Q: What surface of the target does the binder cover?

A: In the predictions, it covers a patch of strands and adjoining loops on a Lachesin-like protein from Diprioninae. Nothing has been assayed: structures and binding effects all come from a model.

Q: The target sequence is: MNSFHVYLVFLAVTLRTATLQDRPAITYISPKQIKAVGDAVSLSCVADNAVDIPVLWTKVAEHTLYISSGSALVVPDNRYSVATHRNATSLEFTLTISNLQLIDAGLYKCVLSIGPENRPSADVELNVRQPSQ

The starting minibinder, 82 residues long, is: SLEKLEKQLKEIIFSAIEEGMEEFGYSAKRVLKIVKIIMKIFLFKNGIPPEDKKKIFKRVLKKAKEFIKKVEEEIKKKKKKQ

Computed backbone of the complex, before any changes:
């Protein structure tokens, strides 16, 4: 095998490695949260290689409640906010709900909307309880 | 920017259409109502100027209706194949 063939093989391997590193993925979701009425909660979702890919927060219900896309909100309730934090190739999307009510309890989904048939997701459960007497 | 916001709106809308029709079995009519509600809230909450709201609403609604028809046809094909 001469130097030219080794160079071509190295180039092909490098190109494959680069494309694999560009794949968007969810790498972290907050663990289950247990909070009291009146508290605040922050639910974090981290996505790698997703700078230009919408990350959605939704809540599972009879009808999916769409909460946000990126930092843009789709709920009228002012208790809900979303913040974005960037670390190198990672973006963290943090949904914060203040003054929690019992109705806020449920299953929340972080959805990475790569394309029509490519929407990986991660779930986090939020329990809200009456404070102890 | 408005272009980024419109892209984000489209992604929410397309996700809602696919999930509503494919996962929850919603009719095209029901999904369109949901889409319009989502669009109105988004345009209000994200600081879009009033003169741009109407234009963005019309553009995105047109695309949503086109996508609803596509998904509806795909569902019909799957039912006939079964």

I only have budget for mutants that improve binding. Does Q8L, in the binder's first helix, qualify?

A: The starting binder has no reliable placement on the target, so the contacts of its residues, Q8 included, are unknown. The mutant doesn't qualify; predicted binding goes down. It has no reliable placement either, so contacts can't explain why.

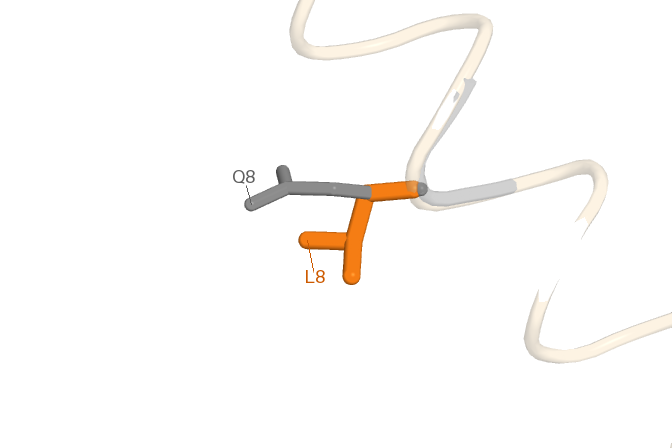
Q8L, with the old side chain gray and the new one orange; target residues, blue in close-ups, are too distant to appear. In every panel, a dashed line is a polar contact in that particular model; the description keeps to bonds found in a majority of the models.

Q: Compared with the parent sequence, the best design so far, does I12M improve binding?

A: I12 is in the first helix, with unknown partners. No, predicted binding declines. The mutant's position is uncertain, though flexible methionine may fit less well than branched isoleucine.

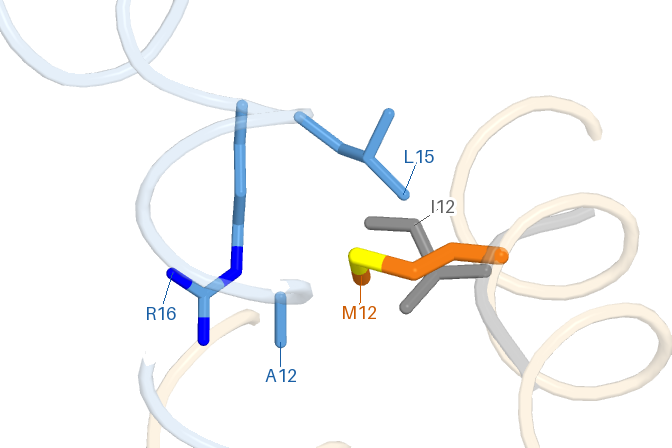
I12M, with target A12, L15 and R16.

Q: Is I12T, at the same position, going to bind worse?

A: Yes, worse in the model, again without dependable contacts. Threonine keeps the branching but is smaller and polar, so both shape and hydrophobicity may matter here.

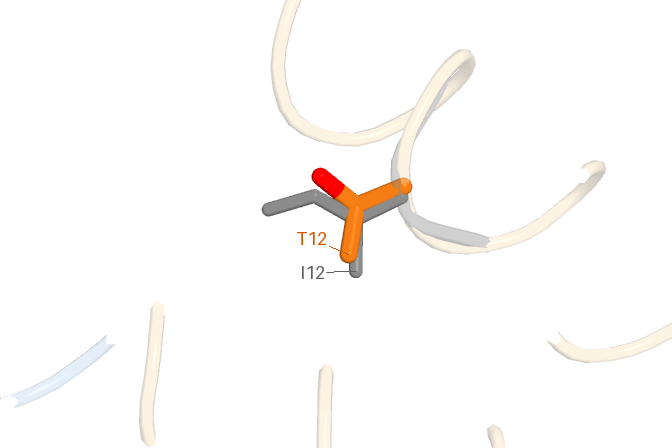
I12T, with no target residue nearby.

Q: Would ordering R30K give me a better binder?

A: R30 is in the second helix, its partners unknown. No, expect an equivalent binder. Placement stays unresolved, and keeping the positive charge probably changes little.

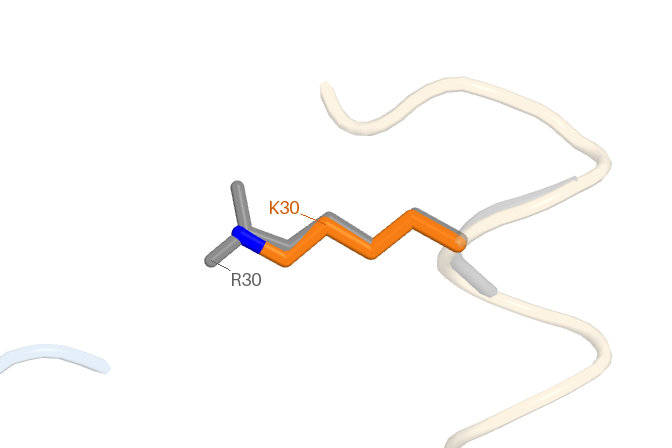
R30K, with no target residue in range.

Q: Does A16E earn a place in my budget?

A: A16 is in the first helix, with no established contacts. It doesn't; computed binding drops. The mutant has no settled position, but a larger, charged side chain may be hard to accommodate.

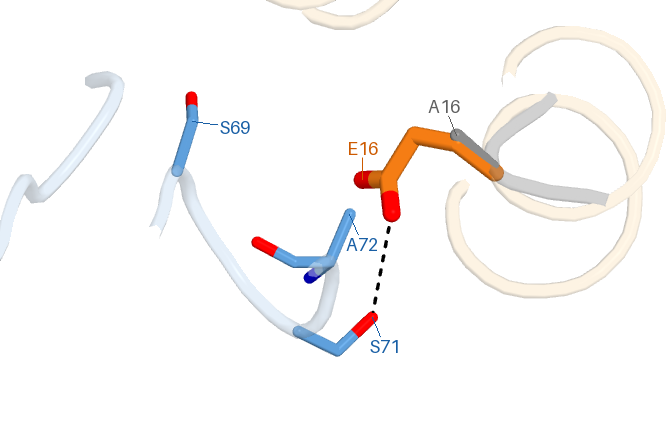
A16E, with target S69, S71 and A72.

Q: Does L5I improve on the parent sequence?

A: L5 lies early in the first helix, its partners unknown. No, predicted binding is on a par. Isoleucine makes no lasting target contact and probably just preserves hydrophobic bulk.

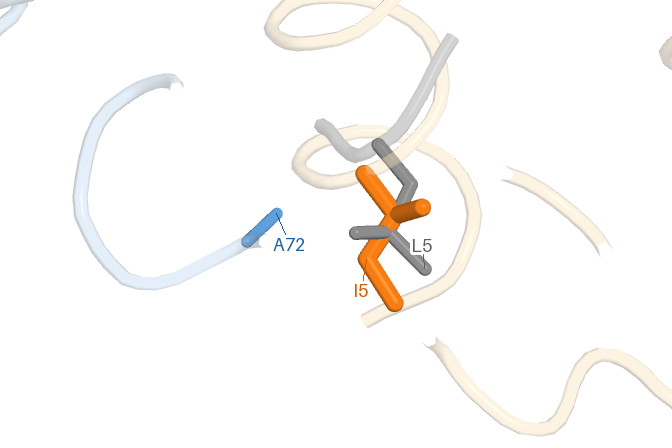
L5I, with target A72.

Q: Will F14Y bind worse?

A: F14 is another first-helix residue without known contacts. No, about equally in the model. Tyrosine only grazes target R119, so its hydroxyl seems to add little.

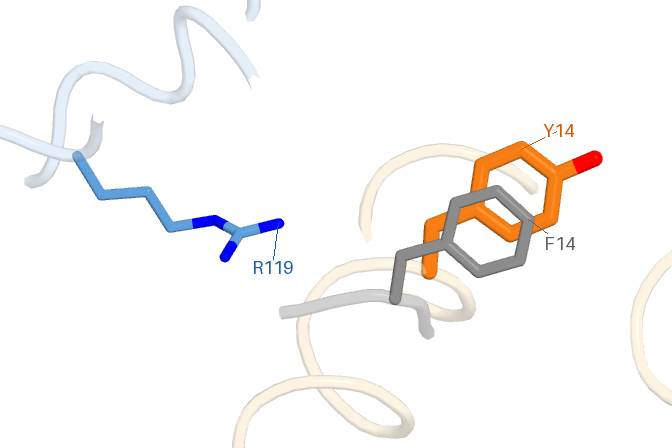
F14Y, with target R119.

Q: Would E23K get me a better binder?

A: E23 sits late in the first helix, its partners unknown. Yes, a better binder is predicted, and E23K joins the parent sequence. K23 has no consistent target contact to explain this. Reversing the charge might ease longer-range repulsion from acidic target residues.

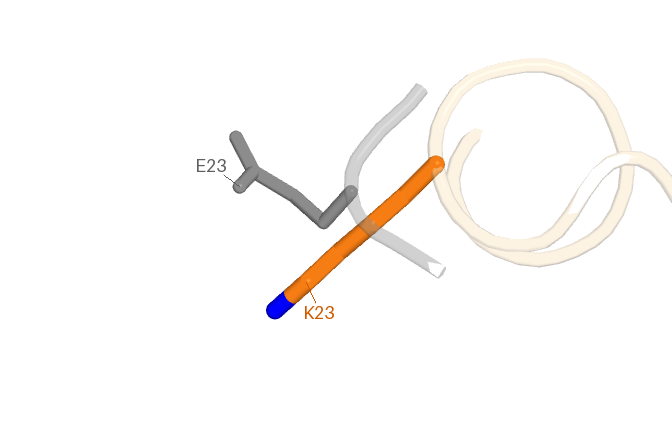
E23K, with no target residue nearby.

Q: Does F42M qualify for my budget?

A: In the new parent sequence, second-helix F42 rests against target A72 and V74. It doesn't; predicted binding falls sharply. The mutant loses its defined placement, suggesting that this hydrophobic patch needs the broad, rigid ring.

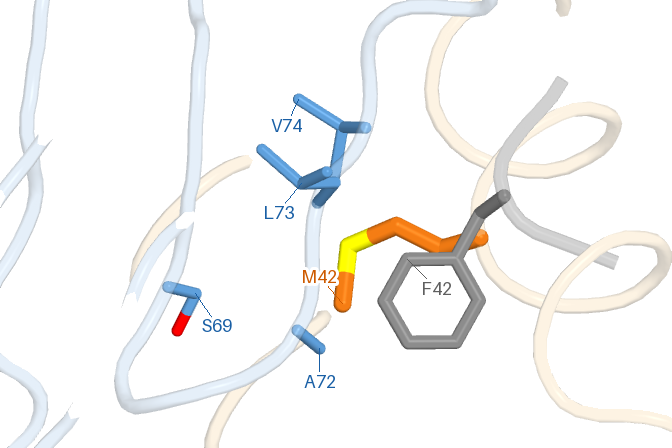
F42M, with target S69, A72, L73 and V74.

Q: Against the parent sequence, is Y26A an improvement?

A: Y26, in a binder loop, lies against target H63 and hydrogen-bonds to it. No, modelled binding declines steeply, and placement becomes uncertain. Alanine removes both ring and hydroxyl, which may cost that contact or support for the binder's own loop.

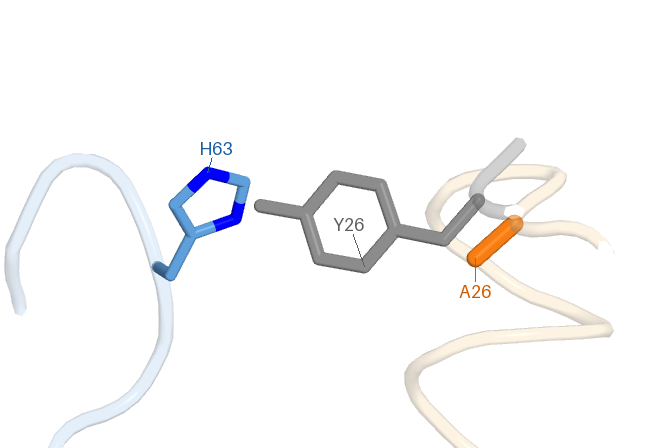
Y26A, with target H63.

Q: Is N46Y going to bind worse?

A: N46, in the loop after the second helix, touches target A72 and hydrogen-bonds to the backbone of target L73. Yes, far worse by prediction. No clear binding position remains; tyrosine is probably too bulky to reproduce that bond.

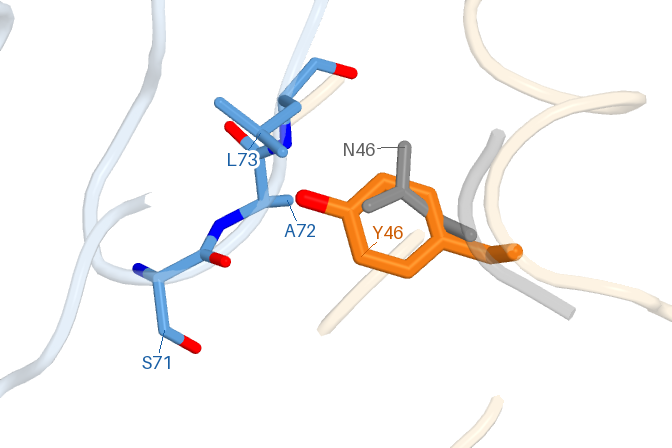
N46Y, with target S71, A72 and L73.

Q: Would ordering L5G give me a better binder?

A: Binder L5 just brushes target A72. No, expect a worse one, with uncertain placement. Since isoleucine is tolerated in the starting sequence, glycine may hurt by removing bulk or loosening the helix.

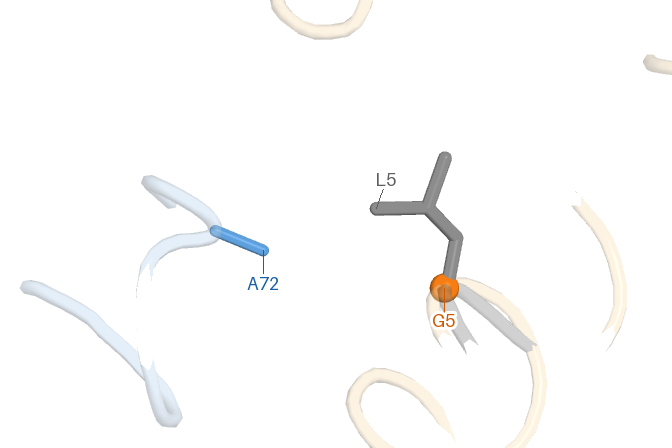
L5G, with target A72.

Q: Is N46T worth my budget?

A: It replaces the asparagine that meets target A72 and L73. It isn't; computed binding goes far down, leaving no trustworthy contacts. Threonine can hydrogen-bond, but may be too short to reach the target backbone.

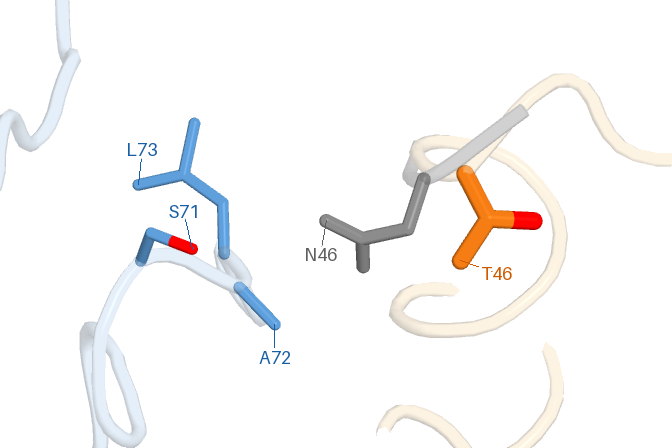
N46T, with target S71, A72 and L73.

Q: Does E19H bind better than the parent sequence?

A: First-helix E19 hydrogen-bonds to target T64 and Y66. No, predicted binding declines greatly, and the mutant can't be placed reliably. Histidine probably can't engage both hydroxyls as a carboxylate can.

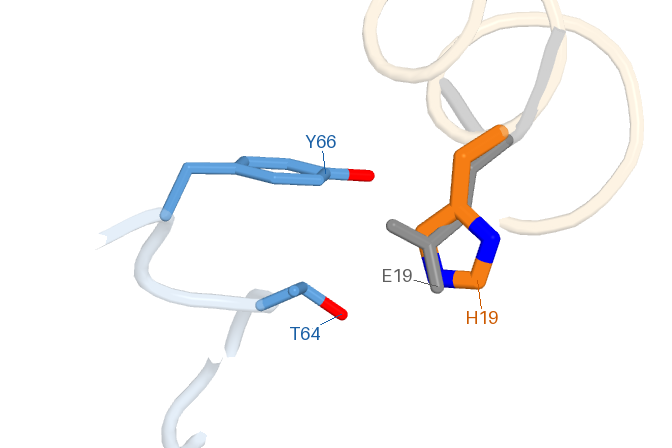
E19H, with target T64 and Y66.

Q: Will I41L bind worse?

A: Second-helix I41 nestles against target V74, V75 and P76. Yes, much worse in the model, with no settled position. Leucine is the same size but branches differently, so precise shape seems to matter.

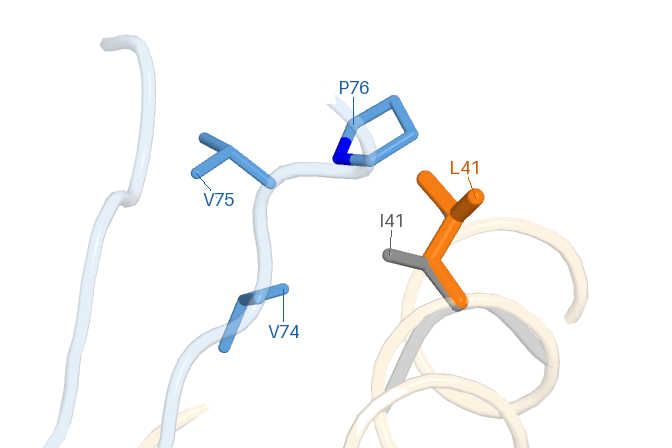
I41L, with target V74, V75 and P76.

Q: Would F44K be a better binder than I have now?

A: Second-helix F44 has no persistent target contact. Yes, a better one is predicted, so F44K joins E23K in the parent sequence. Lysine has no such contact either, leaving the gain unexplained. It may suit solvent exposure better, or improve the overall charge.

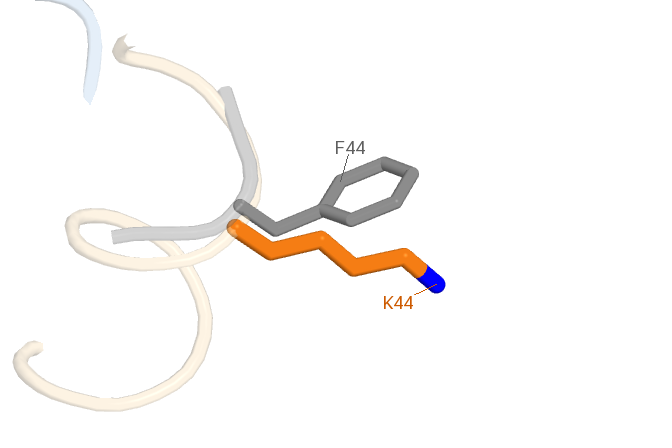
F44K, with no target residue in range.

Q: Does N46M qualify for the budget?

A: Binder N46 still touches target A72 and bonds to the L73 backbone. It doesn't; predicted binding plunges, and placement is unclear. Methionine lacks the amide, as do tyrosine and threonine, which points to asparagine's particular reach and bonding geometry.

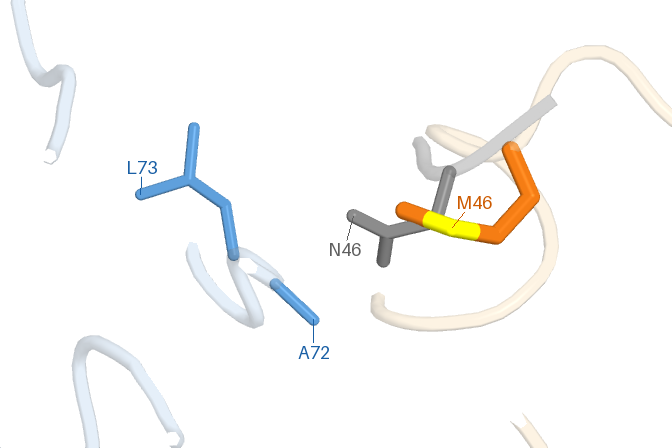
N46M, with target A72 and L73.

Q: Compared with the parent sequence, does S15Y improve binding?

A: First-helix S15 hydrogen-bonds to target R119 and, through its backbone, to target Y66. Yes, predicted binding improves greatly, and S15Y is carried forward. Tyrosine lies against target L56, T58, Y66, V111 and R119, probably filling space over the strands that serine leaves empty. Binder L5 also settles onto target A72, while binder Q8 meets target G70 and hydrogen-bonds to S71. Binder Y26 loses its hold on target H63, so that contact appears dispensable here.

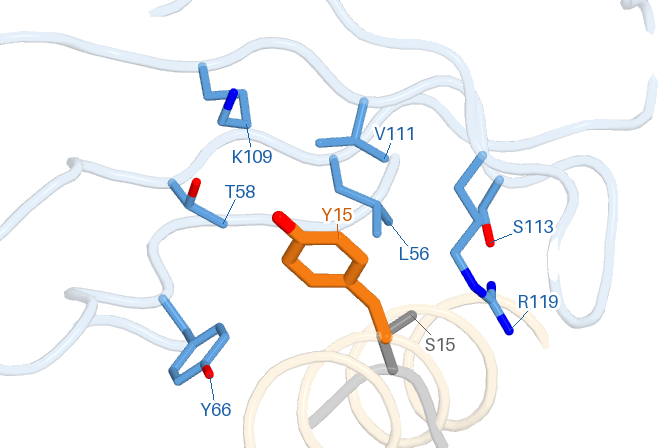
S15Y, with target L56, T58, Y66, K109, V111, S113 and R119.

Q: Is K4L going to bind worse?

A: First-helix K4 sits near target R86, another positive charge. No, about equally by prediction, so K4 stays. Leucine removes the repulsion but finds no steady partner. Binder E18 gains contact with target P116, while binder K45 loses a hydrogen bond to the backbone of target V75; these changes may cancel.

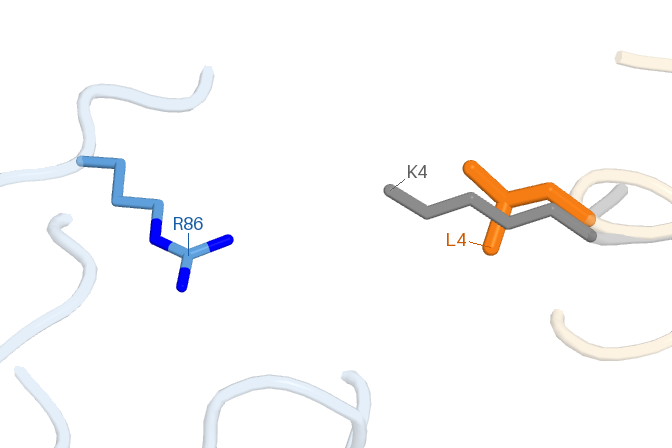
K4L, with target R86.

Q: Which design is best overall?

A: The one carrying S15Y, E23K and F44K. It is predicted to bind far better than the start, with a confidently modelled interface. Its sequence is: SLEKLEKQLKEIIFYAIEEGMEKFGYSAKRVLKIVKIIMKIFLKKNGIPPEDKKKIFKRVLKKAKEFIKKVEEEIKKKKKKQ

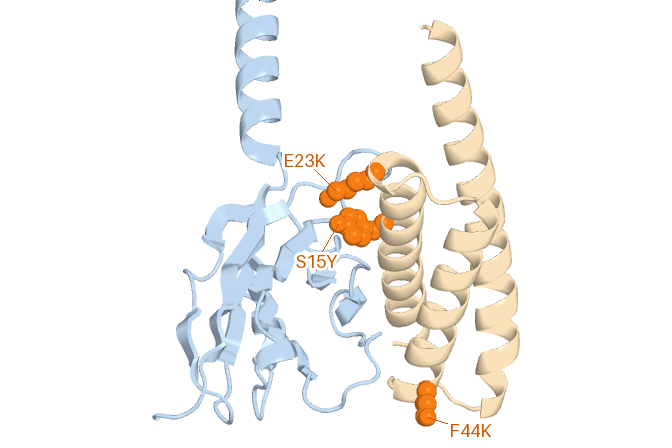
The final complex, with the target pale blue, the binder pale orange, and the S15Y, E23K and F44K side chains as orange spheres.

Q: What does this target want from a binder?

A: The predictions favor a closely fitted hydrophobic center. On the binder's first helix, that means tyrosine at 15 and isoleucine at 12 over target L56 and Y66, with small A16 beside that same Y66. On the second helix, I34 and I38 also meet target Y66, while branched I41 and aromatic F42 cover the target stretch from A72 to P76.

Around that center, they favor well-placed polar groups: binder E19 bonding to target T64 and Y66, and binder N46 to the backbone of target L73. Binder Q8 bonds to target S71, and binder E11 and E18 form salt bridges with target R119, though no mutant tests those bridges. Away from direct contact, lysines are favored at binder positions 23 and 44.

The predictions argue against stripping binder L5 or Y26 of bulk, putting glutamate at 16, or giving up the polar groups of Q8, E19 and N46. They also caution against treating hydrophobic residues as interchangeable at 12, 41 and 42, where even isoleucine to leucine at 41 carries a large predicted cost.